Mutations in a nanobody modelled against the toxin HicA

The surface we are looking at is almost entirely helical. It belongs to the toxin HicA from Micromonospora, and our binder, a nanobody, covers two stretches of it. One is rich in aromatic side chains, with arginines scattered among them, while the other is more polar and includes acidic groups.

Here is the target sequence: MDQEERLQEWYRRQYHFFVSSIDRLVEAMRRHQQNVAYNDLYGVCEHYFGKPRQAASSHAVFKMPWAGDPRVNIQNDKGKAKAYQVRQVLKAIDKKEAM

And here is the starting nanobody: QVQLQESGGGLVQAGGSLRLSCAASGRISILMYVGWYRQAPGKEREFVALIVFQWSTDYADSVKGRFTISRDNAKNTVYLQMNSLKPEDTAVYYCAAFRFSPLGGRGGKRVYDDYWGQGTQVTVSS

This is the structural model for those sequences.
């Protein structure tokens, strides 16, 4: 009982730290879309849109809760994300938050 | 599916250093939230260090200033550099990756998946 409560409290703290790290990364991406690490962008996408519907070592395709644009496909360019895809992700985040 | 493998443990004299590695295979994307945990005999598993993305880090108070967590995305590996080791650091060290649900908190369901390595023994002699 007490051990389970401590574990749940620990996981809640970790989740808040994770969400705050996501928020800081998204803020940084809004200021600068260059040099964003692919794995970081992948993590942002997974947080907002869930597991990708299609993923390989070089790219991932995320399903949006809407039809059409923006779409979120991201590519691993030698460990970096492409700046225009970062902008597309930011547009998708904005659209999701407005829903 | 993700598989984690720790390495770099061993026996070291107090004051010495070790570098642990956590190599991941499988779906690489879940490595954005990776931590080190340790468990000494007869004790509960405790948090040691955490890295989120390439830069967001946190440490247990007992290891701050002595341990450094880092990652190499090209090698899909997370490291724990342990300096100024003390006998109290003796434990099995586990690498863990966490994936938090995008629907977490909704409906009161489980908010994470976790993946653990098998552990590596670190023994610090006095």
């Amino acid at each position: 009982m007490d051990q389970e409560e401590r574990l749940q409290e620990w996981y809640r703290r970790q989740y808040h730290f994770f969400v705050s790290s996501i928020d800081r990364l998204v803020e940084a991406m809004r200021r600068h879309q260059q040099n964003v690490a692919y794995n970081d962008l992948y993590g942002v996408c997974e947080h907002y849109f869930g597991k990708p519907r299609q993923a390989a070592s070089s790219h991932a395709v995320f399903k949006m809760p809407w039809a059409g644009d923006p779409r979120v496909n991201i590519q691993n360019d030698k460990g970096k994300a492409k700046a225009y895809q970062v902008r597309q992700v930011l547009k998708a985040i904005d659209k999701k938050e407005a829903m | 599916q993700v598989q984690l493998q720790e390495s770099g443990g061993g026996l070291v004299q107090a004051g010495g250093s070790l570098r642990l590695s956590c190599a991941a295979s499988g779906r690489i994307s879940i490595l954005m939230y990776v931590g080190w945990y340790r468990q000494a005999p007869g004790k509960e598993r405790e948090f040691v260090a955490l890295i989120v993305f390439q830069w967001s880090t946190d440490y247990a108070d007992s290891v701050k200033g002595r341990f450094t967590i880092s990652r190499d995305n090209a090698k899909n590996t997370v490291y724990l550099q342990m300096n100024s080791l003390k006998p109290e650091d003796t434990a099995v060290y586990y690498c863990a990756a966490f994936r938090f649900s995008p629907l977490g908190g909704r409906g009161g369901k489980r908010v994470y998946d976790d993946y653990w390595g098998q552990g590596t023994q670190v023994t610090v002699s006095s």

We number residues sequentially along each chain, without an antibody numbering scheme. All structures and binding outcomes here are computational estimates, and none has been measured.

In the starting model, the binder's CDR2 loop lies across target Phe17, Ser21 and Leu25. CDR1 meets target Phe18, Tyr42 and Gly43, CDR3 reaches from target Tyr11 and Tyr15 over to Glu46 and His47, and the framework touches target Arg6 and Trp10. We go through a ranked series of mutants, each built on and compared with the best design so far, which we call the reference.

1. With the starting design as the baseline, Tyr112Glu raises predicted affinity for the target. The binder's Tyr112, in CDR3, rests against target Tyr11 and hydrogen bonds to it, whereas the glutamate has no lasting partner. Elsewhere the binder's framework engages more: Tyr37 gains a hydrogen bond to target Gln14, Glu44 settles against target Arg6, and Arg45 meets target Trp10, which binder Phe98 leaves. The benefit may therefore be indirect, with removal of the ring letting the nanobody sit differently. We carry Glu112 forward in the new reference.

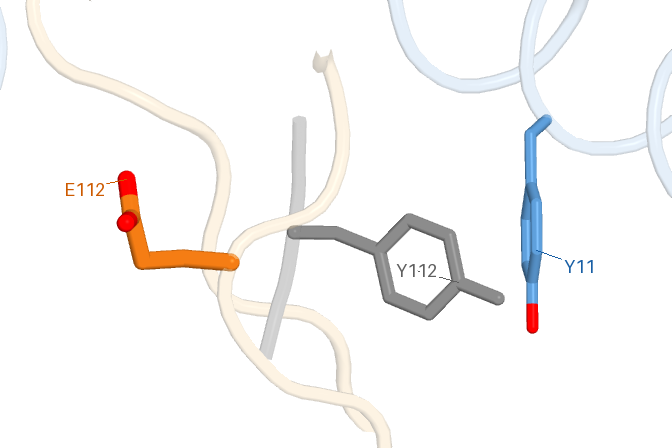
Tyr112Glu is shown beside target Tyr11, with the old side chain in gray, the new one in orange and the target residue in blue. Throughout, dashed lines are the polar contacts of just the one model drawn; the text counts only contacts that most of the models share.

2. The Phe53Ile/Pro102Thr mutant is predicted to bind far less strongly than the reference. The binder's Phe53, in CDR2, spans both helical stretches, touching target Ser21, Ile22 and Leu25 on one side and Asp40, Gly43 and Val44 on the other. Binder Pro102, in CDR3, lies against target Gly50. The mutant cannot be placed reliably, so we have no new contacts to read. Isoleucine may be too short to fill the ring's space, but we cannot separate that from losing the rigid proline. We keep neither mutation.

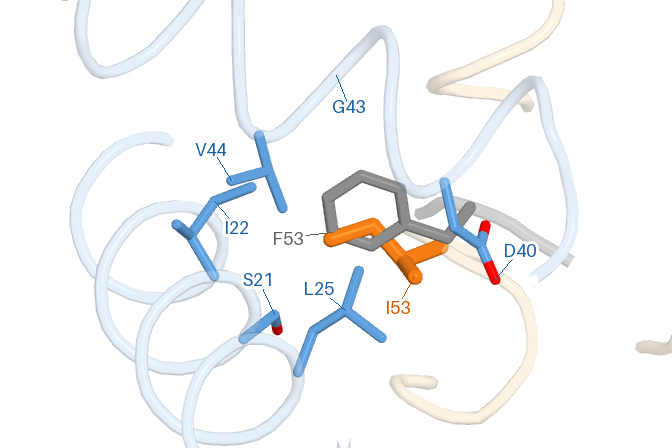
Phe53Ile is shown among target Ser21, Ile22, Leu25, Asp40, Gly43 and Val44.

3. After Phe100Pro, we expect a loss in affinity relative to the reference. The binder's Phe100, in CDR3, lies on target Gln14, Tyr15 and Phe18, and proline keeps Tyr15 and Phe18 but misses Gln14. Binder Pro102 picks up target Tyr15, but binder Leu103 loses its packing and backbone hydrogen bond with target His47, and binder Phe53 leaves target Val44. Proline is smaller and restricts the backbone, so it plausibly both covers less of the helix and reshapes the loop. Phe100 stays.

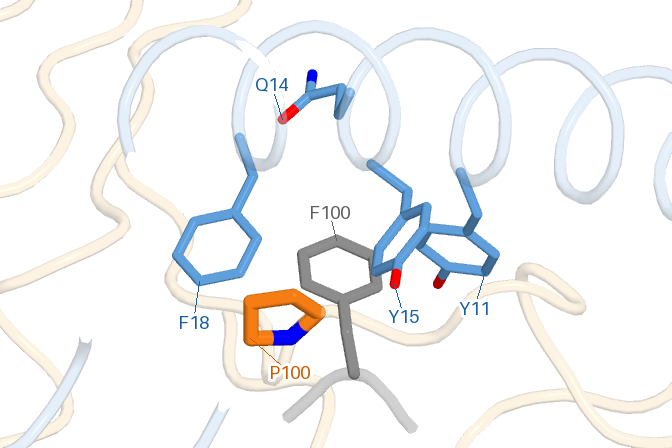
Phe100Pro is shown with target Tyr11, Gln14, Tyr15 and Phe18.

4. Against the reference, Asp114Leu sharply lowers predicted affinity. The binder's Asp114, near the end of CDR3, hydrogen bonds to target Tyr11. A carboxylate is a good acceptor for a tyrosine hydroxyl, and a leucine side chain offers nothing equivalent. That missing bond is a reasonable explanation, although the mutant gives no dependable structure in which to check it. We keep the aspartate.

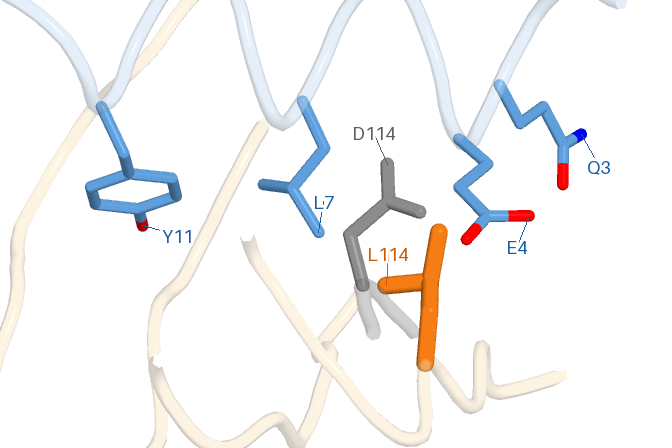
Asp114Leu is shown with target Gln3, Glu4, Leu7 and Tyr11.

5. The Val52Ile mutant is expected to bind much less strongly. In the reference, the binder's Val52, in CDR2, sits against target Phe17 and Ser21, and with isoleucine the model finds no convincing placement. Notice how small the change is: both residues are hydrophobic and branched, and they differ by one methylene group. We might infer that there is very little spare room against this helix. The reference is unchanged.

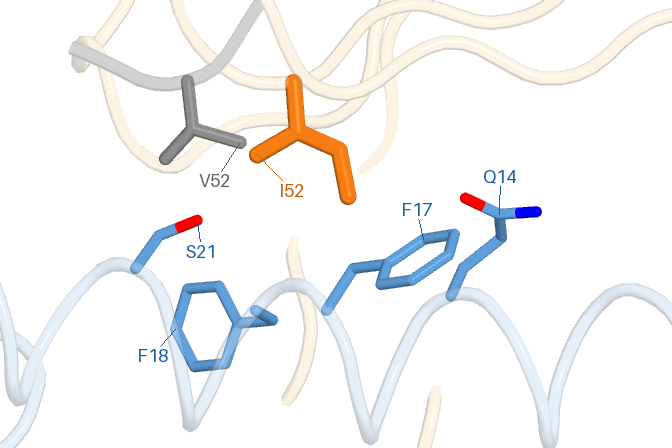
Val52Ile is shown with target Gln14, Phe17, Phe18 and Ser21.

6. After Ser29Asp/Phe53Tyr, the binder is expected to show a large loss in affinity. Its Ser29, in CDR1, only grazes target Asn39, while its Phe53 nestles among target residues including Ile22, Leu25 and Val44. Tyrosine keeps the ring but adds a hydroxyl that may be hard to accommodate there, and aspartate brings a charge toward a stretch that already has acidic groups. With the mutant's position uncertain, either could be responsible, and both are dropped.

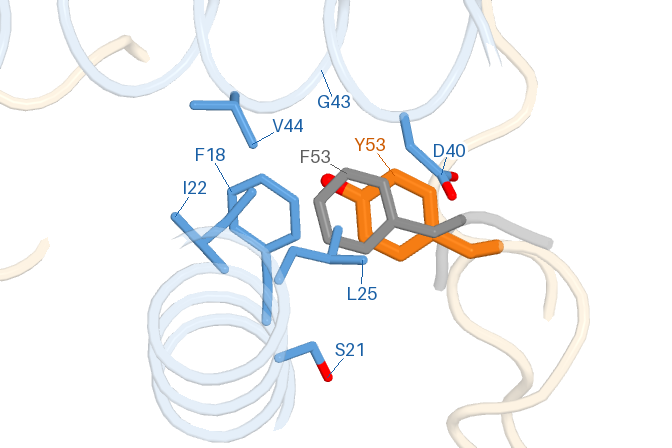
Phe53Tyr is shown among target Phe18, Ser21, Ile22, Leu25, Asp40, Gly43 and Val44.

7. With the reference as the baseline, Thr57Ile/Phe100Leu greatly lowers computed affinity. The binder's Thr57, in CDR2, makes only glancing contact with target Phe17, whereas its Phe100 covers target Gln14, Tyr15 and Phe18. No trustworthy complex emerges for the mutant. Losing a flat ring beside aromatic neighbours is a natural suspect, but this pair alone cannot tell us which mutation matters. Neither goes forward.

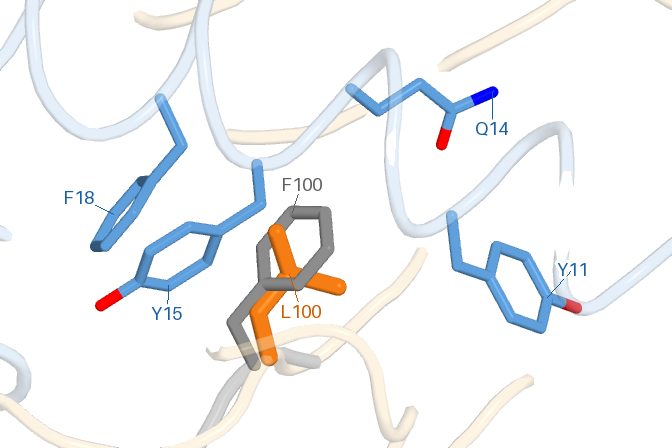
Phe100Leu is shown with target Tyr11, Gln14, Tyr15 and Phe18.

8. The Ser29Val mutant is predicted to bind about as strongly as the reference. The binder's serine just brushes target Asn39, and valine makes no persistent contact at all. A salt bridge appears between binder Asp113 and target Lys51, with no evident net benefit. This edge of CDR1 seems able to take either small, uncharged side chain. With nothing gained, we stay with serine.

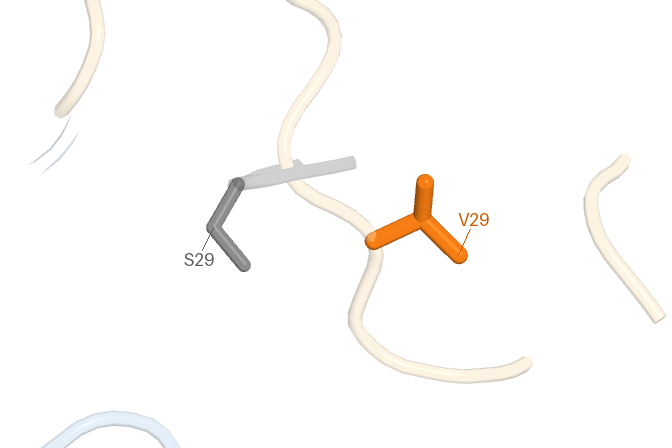
Ser29Val is shown with the old binder laid onto the new pose, and no target residue is near enough to be drawn.

9. After Leu103Thr, we expect roughly the same affinity as the reference. The binder's Leu103, in CDR3, leans on target His47 and Tyr48 and has backbone hydrogen bonds with target His47 and Lys96. Threonine holds none of these steadily, while the salt bridge from binder Asp113 to target Lys51 appears again. Perhaps the bridge compensates, or perhaps the lost contacts contribute little; the contacts alone do not settle it. The reference keeps leucine.

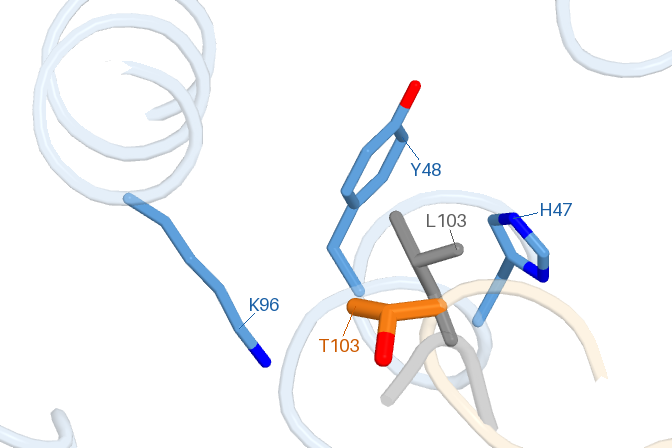
Leu103Thr is shown with target His47, Tyr48 and Lys96.

10. Relative to the reference, Val52Lys/Gln54Lys lowers predicted affinity drastically. Both positions are in the binder's CDR2, where Val52 touches target Phe17 and Ser21, and Gln54 hydrogen bonds to target Asp40 through backbone and side chain. A lysine near that aspartate might look attractive, but the other lysine puts a long, charged chain where even isoleucine fares badly. That could explain the result, though the mutations are not separated and the binding geometry is unresolved. We discard both.

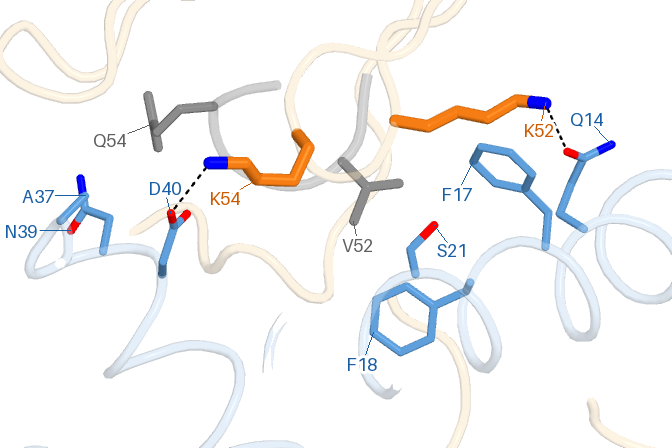
Val52Lys/Gln54Lys is shown with target Gln14, Phe17, Phe18, Ser21, Ala37, Asn39 and Asp40.

11. The Leu50Tyr mutant is expected to bind far more weakly. The binder's Leu50, at the start of CDR2, rests on target Phe17. You might imagine tyrosine stacking with that ring, yet the model yields no reliable arrangement of the two proteins. As with binder Val52, a compact hydrophobic residue may already fill the space, leaving little room for something larger and more polar. Leucine stays.

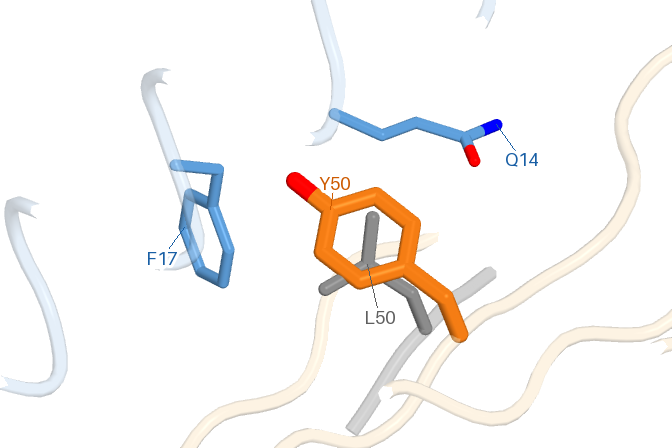
Leu50Tyr is shown beside target Gln14 and Phe17.

12. After Met32Asn/Tyr33Ile, the binder is predicted to gain affinity over the reference. In CDR1, its Met32 lies against target Asn39 and Gly43, and asparagine replaces that packing with a hydrogen bond to the Asn39 backbone. Binder Ile33 touches target Phe18, as the tyrosine does. Farther off, the backbone of binder Gly108 gains a hydrogen bond to target Tyr15, while binder Phe53 loses target Val44. A short amide may suit the polar stretch, and isoleucine may be enough for the ring, but the credit belongs to the pair. Both enter the reference.

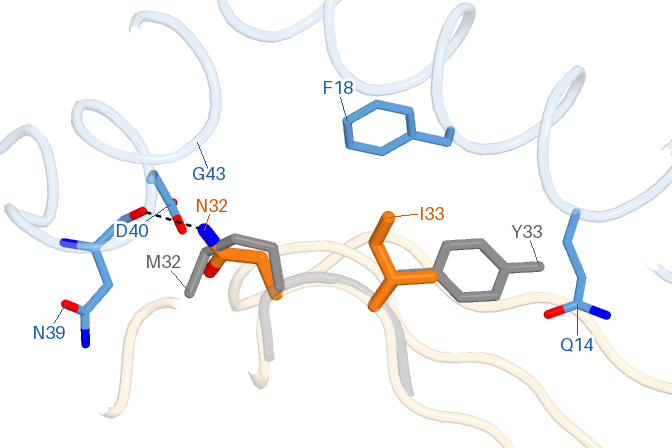
Met32Asn/Tyr33Ile is shown with target Gln14, Phe18, Asn39, Asp40 and Gly43.

13. With this new reference as the baseline, Phe53Gln steeply lowers modelled affinity. The binder's ring here contacts target Ser21, Ile22, Leu25, Asp40 and Gly43, and the glutamine mutant cannot be positioned with confidence. This time the position changes alone, so we can assign the loss to it. A preference for a large, nonpolar ring would also fit the earlier pairs containing isoleucine and tyrosine. We retain Phe53.

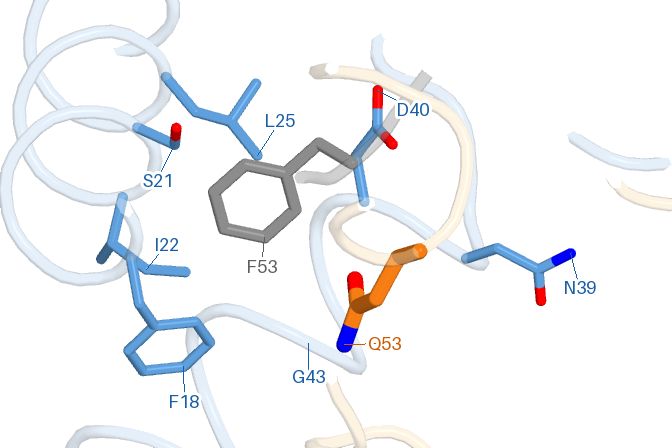
Phe53Gln is shown among target Phe18, Ser21, Ile22, Leu25, Asn39, Asp40 and Gly43.

14. The single Phe100Leu mutant is predicted to bind much less strongly than the reference. Like proline, leucine keeps target Tyr15 and Phe18 but loses Gln14. Binder Phe53 gains target Phe18, but CDR3 loosens: binder Gly108 and Lys109 let go of target Tyr15, and binder Leu103 loses its backbone hydrogen bond to target Lys96. Hydrophobicity alone seems insufficient, and the ring may help hold the surrounding loop in place. Phenylalanine remains.

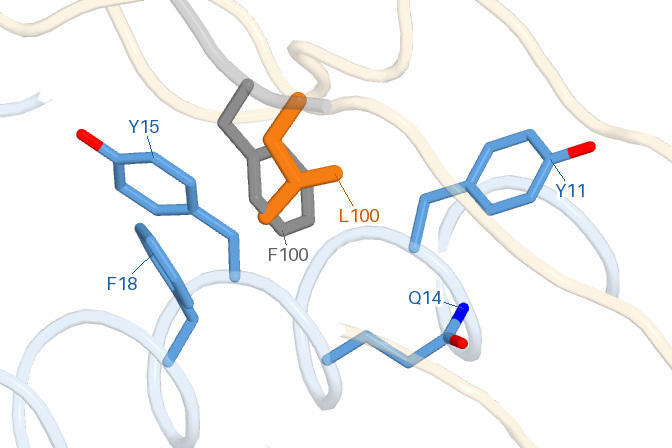
Phe100Leu is shown against target Tyr11, Gln14, Tyr15 and Phe18.

15. After Lys109Phe, we expect a large gain in affinity over the reference. The binder's Lys109, in CDR3, touches only target Tyr15, whereas phenylalanine reaches Tyr11 and Arg12 as well. Binder Phe100 trades target Phe18 for Tyr11, binder Pro102 trades target Gly50 for His47, and binder Arg45 leaves target Trp10. A ring can pack against tyrosines and the flat end of an arginine, and the mutation also removes a positive charge near target Arg12, so both effects may contribute. Phe109 joins the reference.

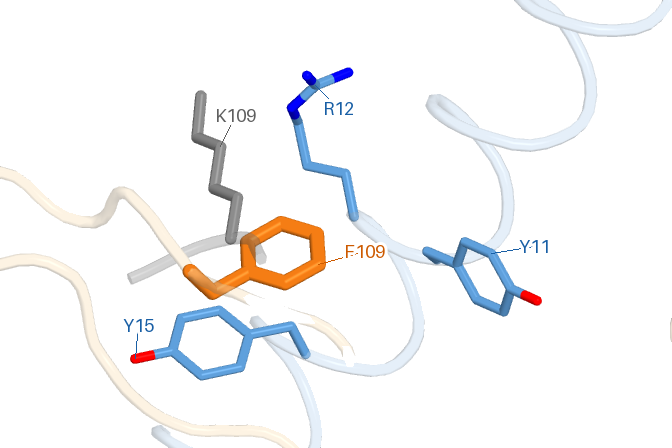
Lys109Phe is shown with target Tyr11, Arg12 and Tyr15.

16. Compared with that reference, Ser56Leu greatly lowers predicted affinity. The binder's Ser56, in CDR2, touches target Phe17 and hydrogen bonds to target Ser21 and Arg24. Leucine lies against the same residues, but the hydrogen bonds are gone and nothing changes elsewhere. This suggests that the site favors a small hydroxyl, and that extra nonpolar contact is a poor substitute. We keep serine.

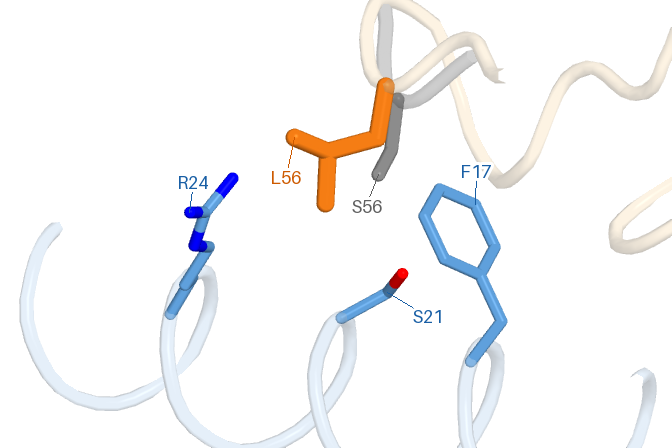
Ser56Leu is shown with target Phe17, Ser21 and Arg24.

17. The Val111Ile mutant is predicted to bind less strongly than the reference. Either side chain at this CDR3 position touches target Tyr11, but with isoleucine that tyrosine loses its contact with binder Phe100 and its hydrogen bond to binder Asp114. New contacts from binder Glu44 to target Gln3 and from binder Arg99 to target Lys51 apparently do not make up the difference. The extra bulk may disturb the close fit around the tyrosine, and valine stays.

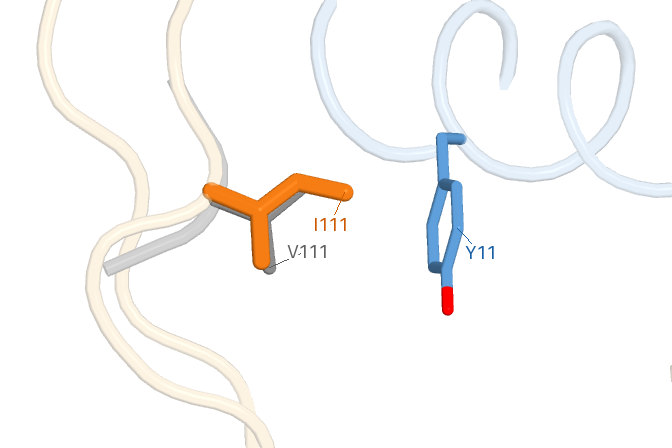
Val111Ile is shown beside target Tyr11.

The best design of the series therefore carries Met32Asn/Tyr33Ile/Lys109Phe/Tyr112Glu. It is predicted to bind far more strongly than the start, and its interface is modelled with confidence.

Here is its sequence: QVQLQESGGGLVQAGGSLRLSCAASGRISILNIVGWYRQAPGKEREFVALIVFQWSTDYADSVKGRFTISRDNAKNTVYLQMNSLKPEDTAVYYCAAFRFSPLGGRGGFRVEDDYWGQGTQVTVSS

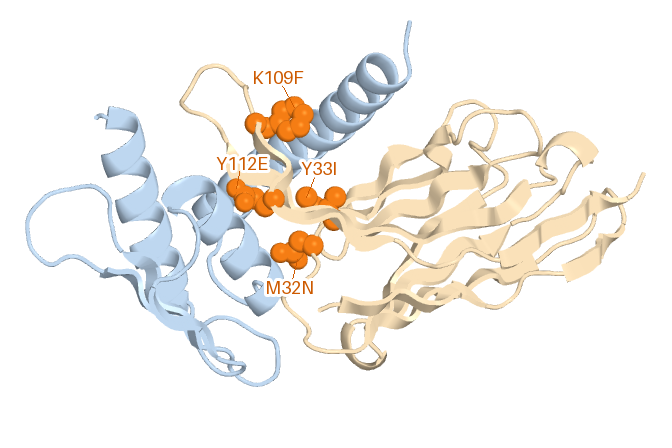
The whole final complex is shown with the target in pale blue, the binder in pale orange and the side chains that differ from the start as orange spheres.

So what does this target want from a binder? In CDR2, the predictions favor a close fit: Phe53 as a nonpolar ring between target Ile22, Leu25 and Asp40, compact Leu50 and Val52 against target Phe17, and a small Ser56 that hydrogen bonds to target Ser21 and Arg24. In CDR3, they favor aromatic Phe100 and Phe109 on target Tyr11 and Tyr15, with binder Val111 and Asp114 giving Tyr11 a modest hydrophobic neighbour and a hydrogen bond acceptor. They also prefer glutamate to tyrosine at binder position 112 and, as a pair in CDR1, Asn32 at the backbone of target Asn39 with Ile33 on target Phe18.

Binder positions 29 and 103 appear to tolerate valine and threonine, respectively. What the predictions advise against on the binder is adding bulk at 50, 52 or 111, giving up the phenylalanine at 53 or 100, and trading the hydrogen bonding side chains at 56 or 114 for hydrophobic ones.